# A minibinder on the loops and strands of a DUF2141 protein

The surface covered by this binder was a patch of β-strands bordered by loops, one of which presented a leucine and a phenylalanine side by side. It belonged to our target, a DUF2141 domain-containing protein from Lichenicola.

The target sequence: MAPRLVPGCLRLMVLGVFLSCGTSAWSAALTITVANLPSEKGHVRIGVCTRSQFLSERCSYHAIVSAKAGTITTTIQDVAPGTYAVAAYQDETDLGRMRRNLFGIPLNPSGFSRDPKIGYGPPSFDACAFRIGAQDAAITVTVRTH

The starting minibinder, 82 residues long: EEEELEEFDAILIDEDGNERLVRLRVPALGEFPEYPSPEHLARVMKVILEEARKLGMKTFKIKDLSDPNAPPIPLDDDAPPQ

Predicted complex (target, then binder):
Amino acid sequence: MAPRLVPGCLRLMVLGVFLSCGTSAWSAALTITVANLPSEKGHVRIGVCTRSQFLSERCSYHAIVSAKAGTITTTIQDVAPGTYAVAAYQDETDLGRMRRNLFGIPLNPSGFSRDPKIGYGPPSFDACAFRIGAQDAAITVTVRTH
Amino acid sequence: EEEELEEFDAILIDEDGNERLVRLRVPALGEFPEYPSPEHLARVMKVILEEARKLGMKTFKIKDLSDPNAPPIPLDDDAPPQ
């Protein structure tokens, strides 16, 4: 009678509760869709901004994507958890900045996340804001010419 | 401290219909679609009124040449911003 040896019974014990250092590289992908682009001219410029950065020159994340008429989509990797607003405009002539009239009103196709109402001055951050946590997120920015 | 400026061409039109081409230098706004604040608008208005004073215009219209479809805007130098 040979004894039964079961080498490598890899039934992992449920007792293996590590104090796993959580995946400290908390990174979410943010997929941004920019819709209602009137032409394929130039590049779409995208900013992902915190509350303190909103309406400033410097936002936490940026993307620049070749324009196409209708819709483009891009993904920003490794976005930290937080609350953000997205702004986008079509840089039709590749100036590297928004065209504005004398009073500072944007002349490029432009918009914000959550599509706040147009024509009543700048939107509030809260009207544009969405939260990113541990899971990947998606947001649409619809651009309009004013 | 250096402030970035942006140039705009405009036409000032006095009460008699005389037109003067001017080049206005106003504070630049940022890269993304920032709408002008009331403070920014007040600074732009100050630049416009200072140019009009150089030309002896107290009541006038301004045509912003950067927005060719916009109608001329009537302005008056008797109400300084606060």

Every structure and binding outcome here was computed; none was measured.

At the start, a binder loop running from Leu29 to Pro36 lay across the patch, with its Phe32 against the strands. The binder's first helix and several strands gathered around the target's Leu102 and Phe103. Each mutant was made from the running best, initially this design, and compared with it.

## 1. p.Leu24Trp

The predicted interface for p.Leu24Trp was likely worse than that of the running best. This strand position touched the target's Leu102 with either side chain, but binder Ile48 lost target Phe103, and binder Tyr35 lost target Pro122. The bulky indole may have disturbed the packing without reaching anything new.

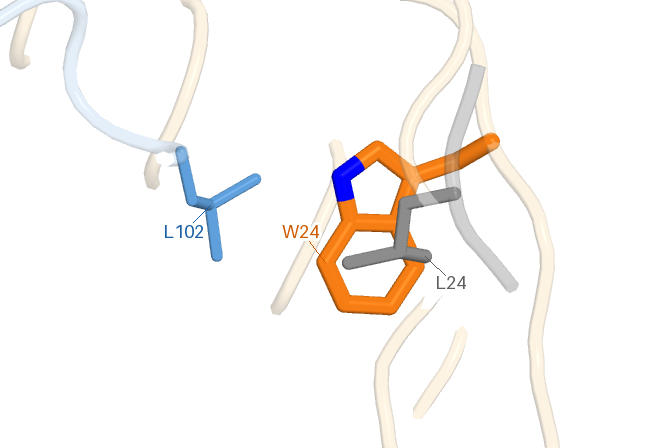
Here is p.Leu24Trp beside target Leu102, with the old side chain gray, the new one orange and target residues blue. Throughout, dashed lines are the polar contacts of just the one model drawn; only those that persist from model to model count as bonds in the text.

## 2. p.Leu29Ala

Bearing p.Leu29Ala, the binder was predicted to bind less strongly. Leucine at this loop position had rested on the target's Arg100 and Gly104, whereas alanine reached only Arg100. A methyl group was probably too short to span both.

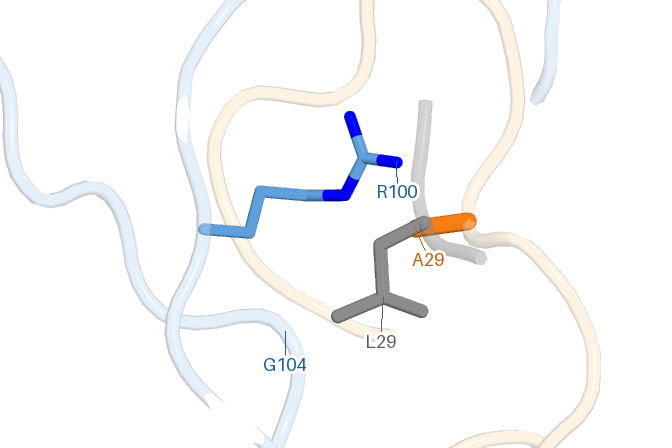
This view shows p.Leu29Ala with target Arg100 and Gly104.

## 3. p.Tyr35His

Carrying p.Tyr35His, the modelled complex appeared about as stable as the running best. The loop tyrosine had touched target Pro106, Gly121 and Pro122 and hydrogen-bonded to His146. Histidine lay against target Pro106, Ile118 and His146 without that bond, suggesting the bond was dispensable. The substitution was not kept.

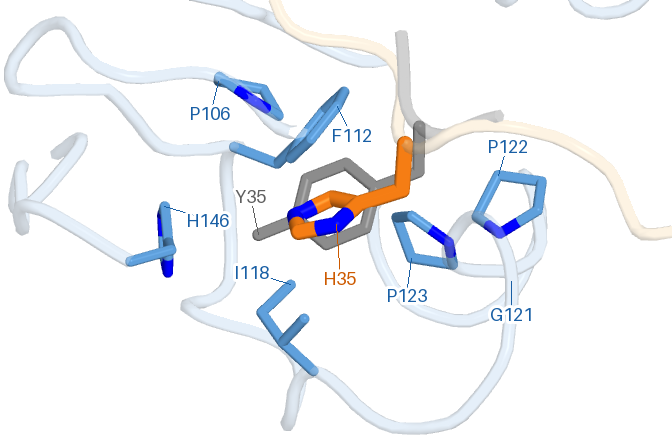
Target residues around p.Tyr35His include Pro106, Ile118, Pro122 and His146.

## 4. p.Pro36Leu

In terms of predicted binding, p.Pro36Leu made the binder inferior to the running best. The loop proline had covered target Phe103, Gly104 and Ile105. Leucine kept only Ile105, although its backbone gained a hydrogen bond to target Gly121. Losing proline's rigid ring may also have shifted binder Glu34, which let go of target Leu55 and Arg100.

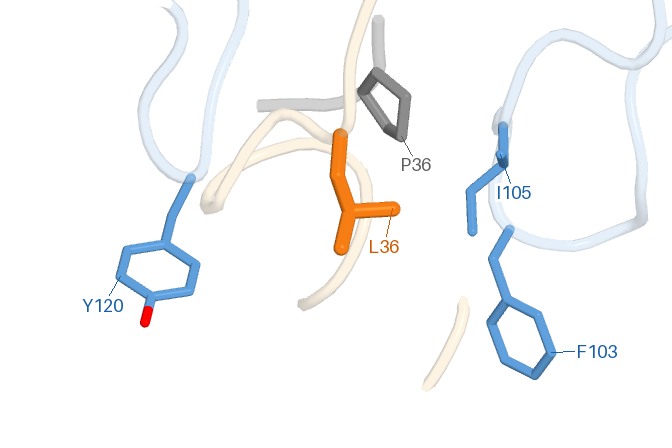
The old binder is laid onto the new pose of p.Pro36Leu, near target Phe103, Ile105 and Tyr120.

## 5. p.Phe8Met/p.Leu41Arg

With p.Phe8Met/p.Leu41Arg, the complex was expected to form about as readily. On the binder's first strand, Phe8 had touched target Arg100, Asn101 and Leu102; methionine kept only Leu102. On its helix, Leu41 had leaned on target Phe103, while arginine merely grazed Phe103 and Tyr120. Repacking around binder Phe32 may have offset these losses. The starting design stayed in place.

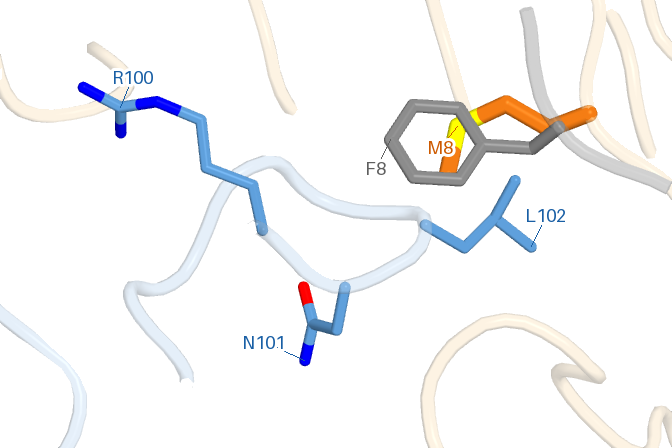
Of the pair, p.Phe8Met is shown, with target Arg100, Asn101 and Leu102.

## 6. p.Pro33Asn

On this prediction, p.Pro33Asn made binding stronger. The loop proline had sat against target Ala87, Met98, Ser110 and Phe112. Asparagine instead touched target Leu55 and made a backbone hydrogen bond to Arg100, while binder Glu31 gained a hydrogen bond to target Tyr89. Perhaps a freer backbone let the loop settle better. This became the running best.

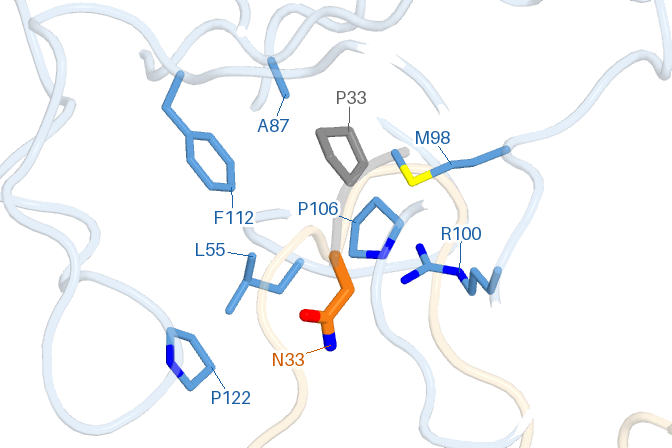
Here p.Pro33Asn appears among target Leu55, Ala87, Met98, Arg100 and Phe112.

## 7. p.Glu31Gly

The computed interface for p.Glu31Gly was likely better than that of the running best. Glycine gave up a salt bridge to target Arg45 and the contacts with Tyr89, keeping only a backbone hydrogen bond to Arg100. But its loop neighbors gained: Phe32 formed a backbone hydrogen bond with target Ser56, and Asn33 reached target Ala87 and bonded to the backbone of Ala88. Glycine's flexibility plausibly allowed this fit, and it was carried forward.

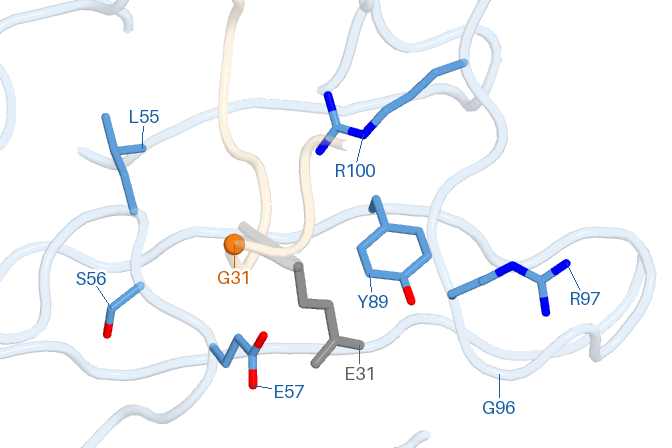
This close-up places p.Glu31Gly near target Ser56, Glu57, Tyr89 and Arg100.

## 8. p.Asn33Tyr

Bearing p.Asn33Tyr, the binder was expected to hold the target less strongly. By now the asparagine was hydrogen-bonded to the backbone of target Ala88 and Gly111. Tyrosine instead lay against target Met98, Ser110 and Phe112, bonding to Ser110. A small amide apparently suited these strands better than a large ring.

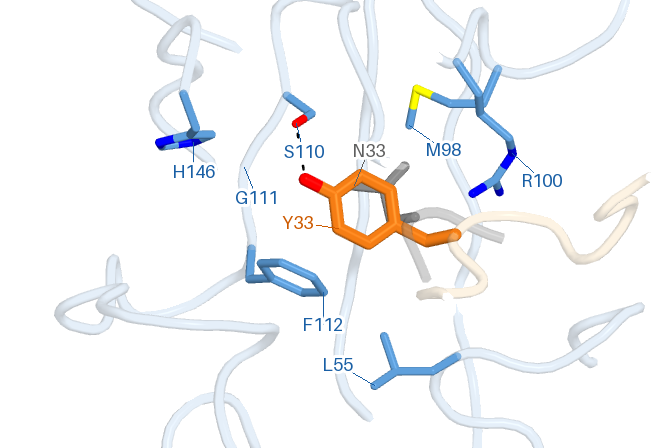
Target Met98, Ser110, Gly111 and Phe112 are drawn around p.Asn33Tyr.

## 9. p.Glu34Asn/p.Ile48Val

Carrying p.Glu34Asn/p.Ile48Val, the predicted complex looked about as stable as the running best. In the loop, asparagine preserved glutamate's contact with target Leu55 and its backbone bond to Arg100, so the charge seemed unnecessary. In the helix, the shorter valine lost target Phe103 and only brushed Leu102, though binder Pro36 and Val26 respectively picked those up. Neither substitution was retained.

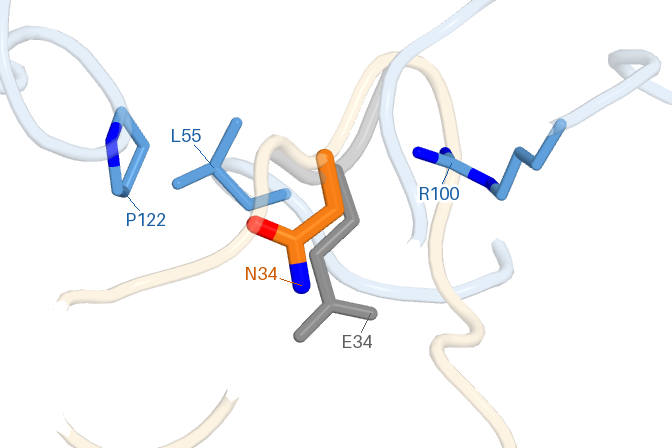
The view is of p.Glu34Asn with target Leu55, Arg100 and Pro122.

## 10. p.Pro36Arg/p.Asp64Phe

For modelled binding, p.Pro36Arg/p.Asp64Phe left the binder far inferior to the running best. Binder Pro36 had touched target Gly104 and Ile105, and Asp64, on the binder's third strand, had hydrogen-bonded to the backbone of target Leu102. The mutant could not be placed reliably, so we have no new contacts to explain the result and cannot blame either substitution alone.

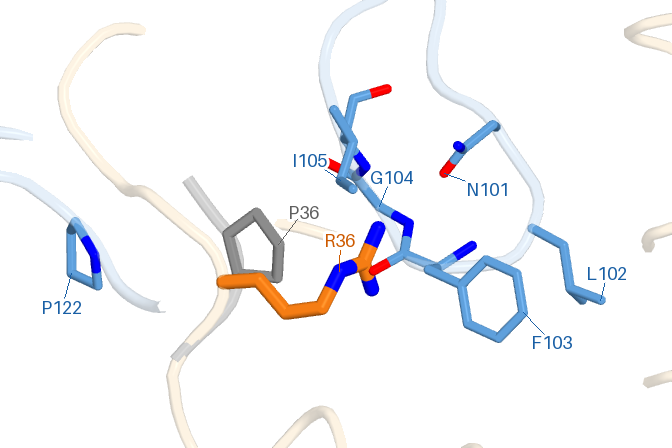
The mutant is laid onto the earlier design's pose, showing p.Pro36Arg near target Phe103, Gly104 and Ile105.

## 11. p.Glu34Trp

Once the binder underwent p.Glu34Trp, its complex was predicted to form far less readily. Tryptophan kept the contacts with target Leu55 and Arg100 and added Ser110 and Phe112. Next door, however, binder Asn33 lost target Ala87 and both hydrogen bonds, to Ala88 and Gly111. The indole probably crowded out a more valuable neighbor.

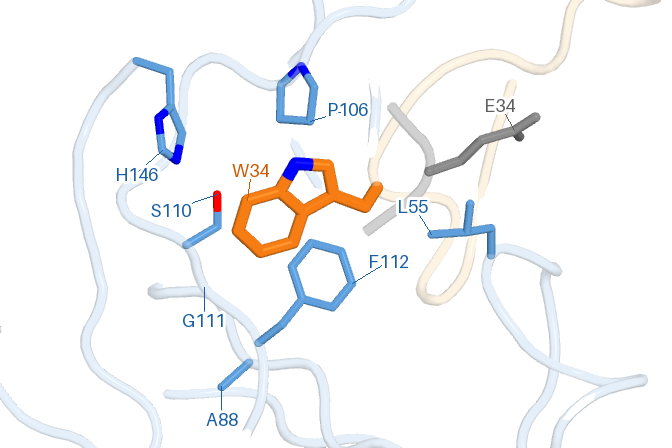
Here p.Glu34Trp sits among target Leu55, Ala88, Ser110, Gly111 and Phe112.

## 12. p.Phe8His/p.Tyr35Leu

By this prediction, p.Phe8His/p.Tyr35Leu strengthened binding. On the strand, histidine kept target Asn101 and Leu102 but lost Arg100. In the loop, leucine kept target Pro106, Ile118 and Pro122 and traded His146 for Phe112. That nonpolar setting may suit leucine well, although neither substitution was tested alone. Both joined the running best.

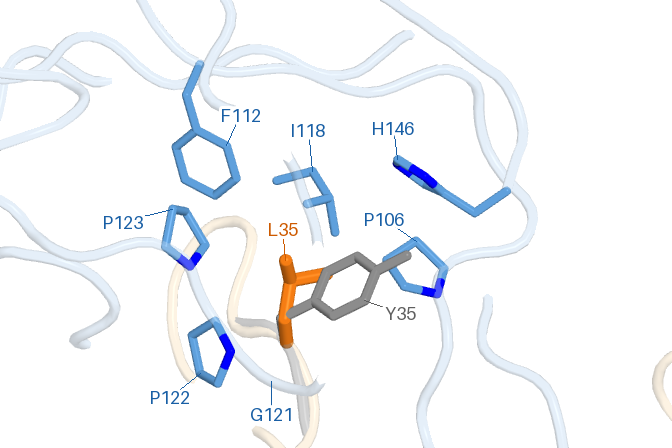
Of the two, p.Tyr35Leu is shown, with target Pro106, Phe112, Ile118, Pro122 and His146.

## 13. p.Leu29His/p.Pro36Ile

The modelled interface for p.Leu29His/p.Pro36Ile was likely far worse than that of the running best. Histidine kept leucine's partners and added hydrogen bonds to the backbone of target Asn101, Leu102 and Gly104, while isoleucine lost proline's contact with target Ile105. Between them, binder Phe32 and Asn33 lost their bonds to target Ser56 and Ala88. Changing both ends of the loop may have dislodged its middle.

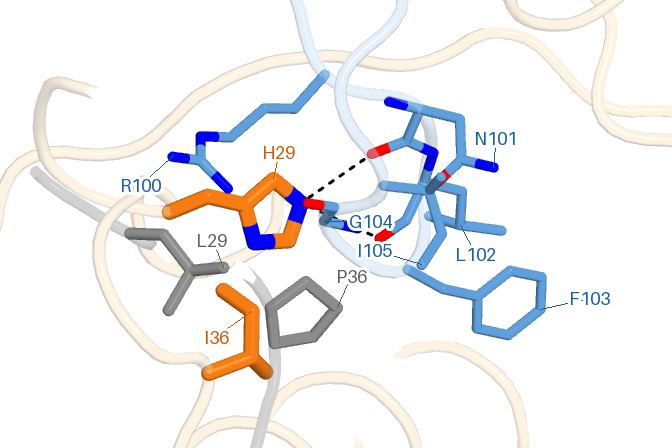
Both p.Leu29His and p.Pro36Ile appear along the target loop from Arg100 to Ile105.

## 14. p.Asn33Pro/p.Leu35Tyr

Bearing p.Asn33Pro/p.Leu35Tyr, the binder was computed to bind far less strongly. Both positions had returned to their starting residues. Proline touched target Leu55 and Ala87 but, having no hydrogen to donate, did not replace asparagine's bonds. Tyrosine gained target Leu55 and lost Phe112 and Ile118. Binder Phe32 also lost its bond to target Ser56, suggesting a wider disturbance of the loop.

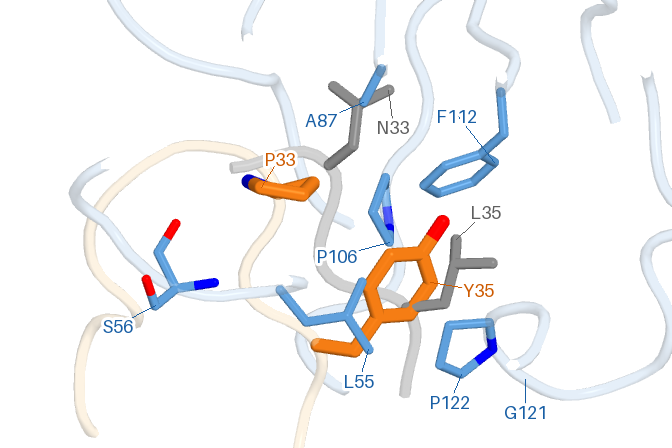
Target Leu55, Ser56, Ala87, Pro106 and Phe112 surround p.Asn33Pro/p.Leu35Tyr.

## 15. p.Pro36Ser

Carrying p.Pro36Ser, the modelled complex appeared far less stable than the running best. Serine kept target Gly104 and hydrogen-bonded to the backbone of Phe103, but lost Ile105, while binder Asn33 lost its bond to target Ala88. As with leucine here, new hydrogen bonds apparently could not make up for proline's shape and stiffness.

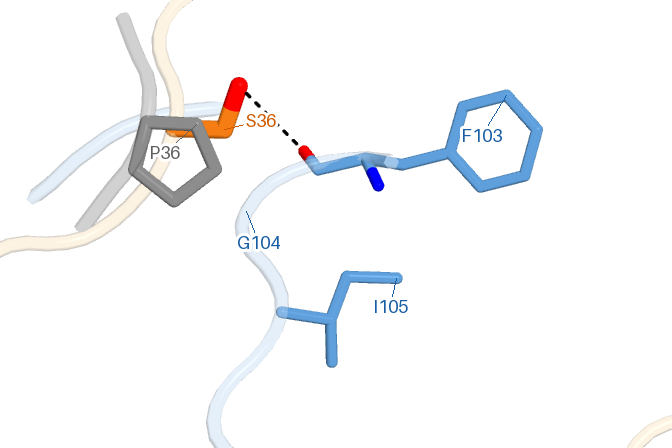
This is p.Pro36Ser beside target Phe103, Gly104 and Ile105.

## 16. p.Phe32Gln

In terms of expected binding, p.Phe32Gln made the binder inferior to the running best. The ring had covered target Arg45, Ile46, Gly47, His62, Ala87 and Tyr89. Glutamine reached only Gly47 and Ala87 of these, though it kept the backbone bond to target Ser56 and added a bond to Ala87. This stretch of strands seemed to prefer a broad aromatic face.

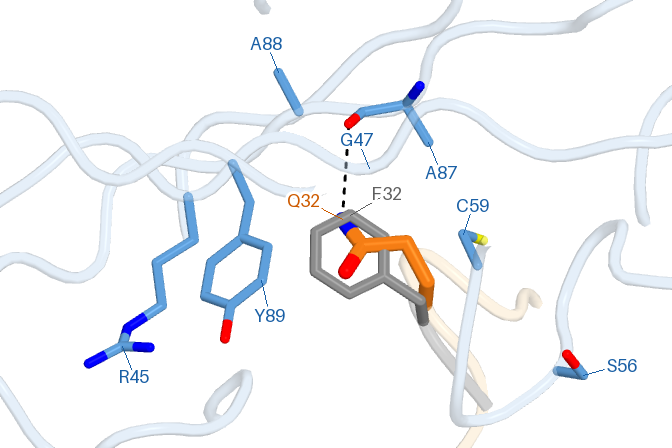
Here p.Phe32Gln faces target Arg45, Gly47, Ser56, Ala87 and Tyr89.

## What this target wants from a binder

The overall best was mutant 12, carrying p.Phe8His/p.Glu31Gly/p.Pro33Asn/p.Tyr35Leu. Its predicted binding was far better than that of the starting design, and its interface was modelled with confidence.

Its sequence: EEEELEEHDAILIDEDGNERLVRLRVPALGGFNELPSPEHLARVMKVILEEARKLGMKTFKIKDLSDPNAPPIPLDDDAPPQ

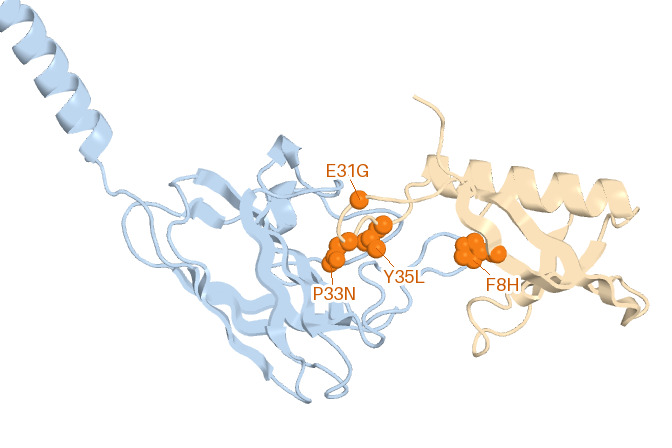
The whole final complex shows the target in pale blue, the binder in pale orange and the side chains that differ from the start as orange spheres.

The predictions favored a closely fitted binder loop: a leucine's reach at 29, flexible glycine at 31, an aromatic ring at 32, a small amide at 33 to bond with the target's backbone, and proline at 36. Position 34 accepted glutamate or asparagine. Leucine at 35 met a nonpolar cluster, though its benefit was seen only together with His8.

Outside that loop, the favored design surrounded target Leu102 and Phe103 with the binder's aliphatic Leu24, Leu41, Val44, Ile48 and Ile73, while its Asp64 bonded to the target's backbone. Positions 41 and 48 tolerated change within paired substitutions.

The predictions argued against tryptophan at 24 or 34, against shortening Leu29 to alanine, and against every replacement tried for Pro36. Above all, they disfavored new contacts that came at the cost of binder Asn33's hydrogen bonds to the target.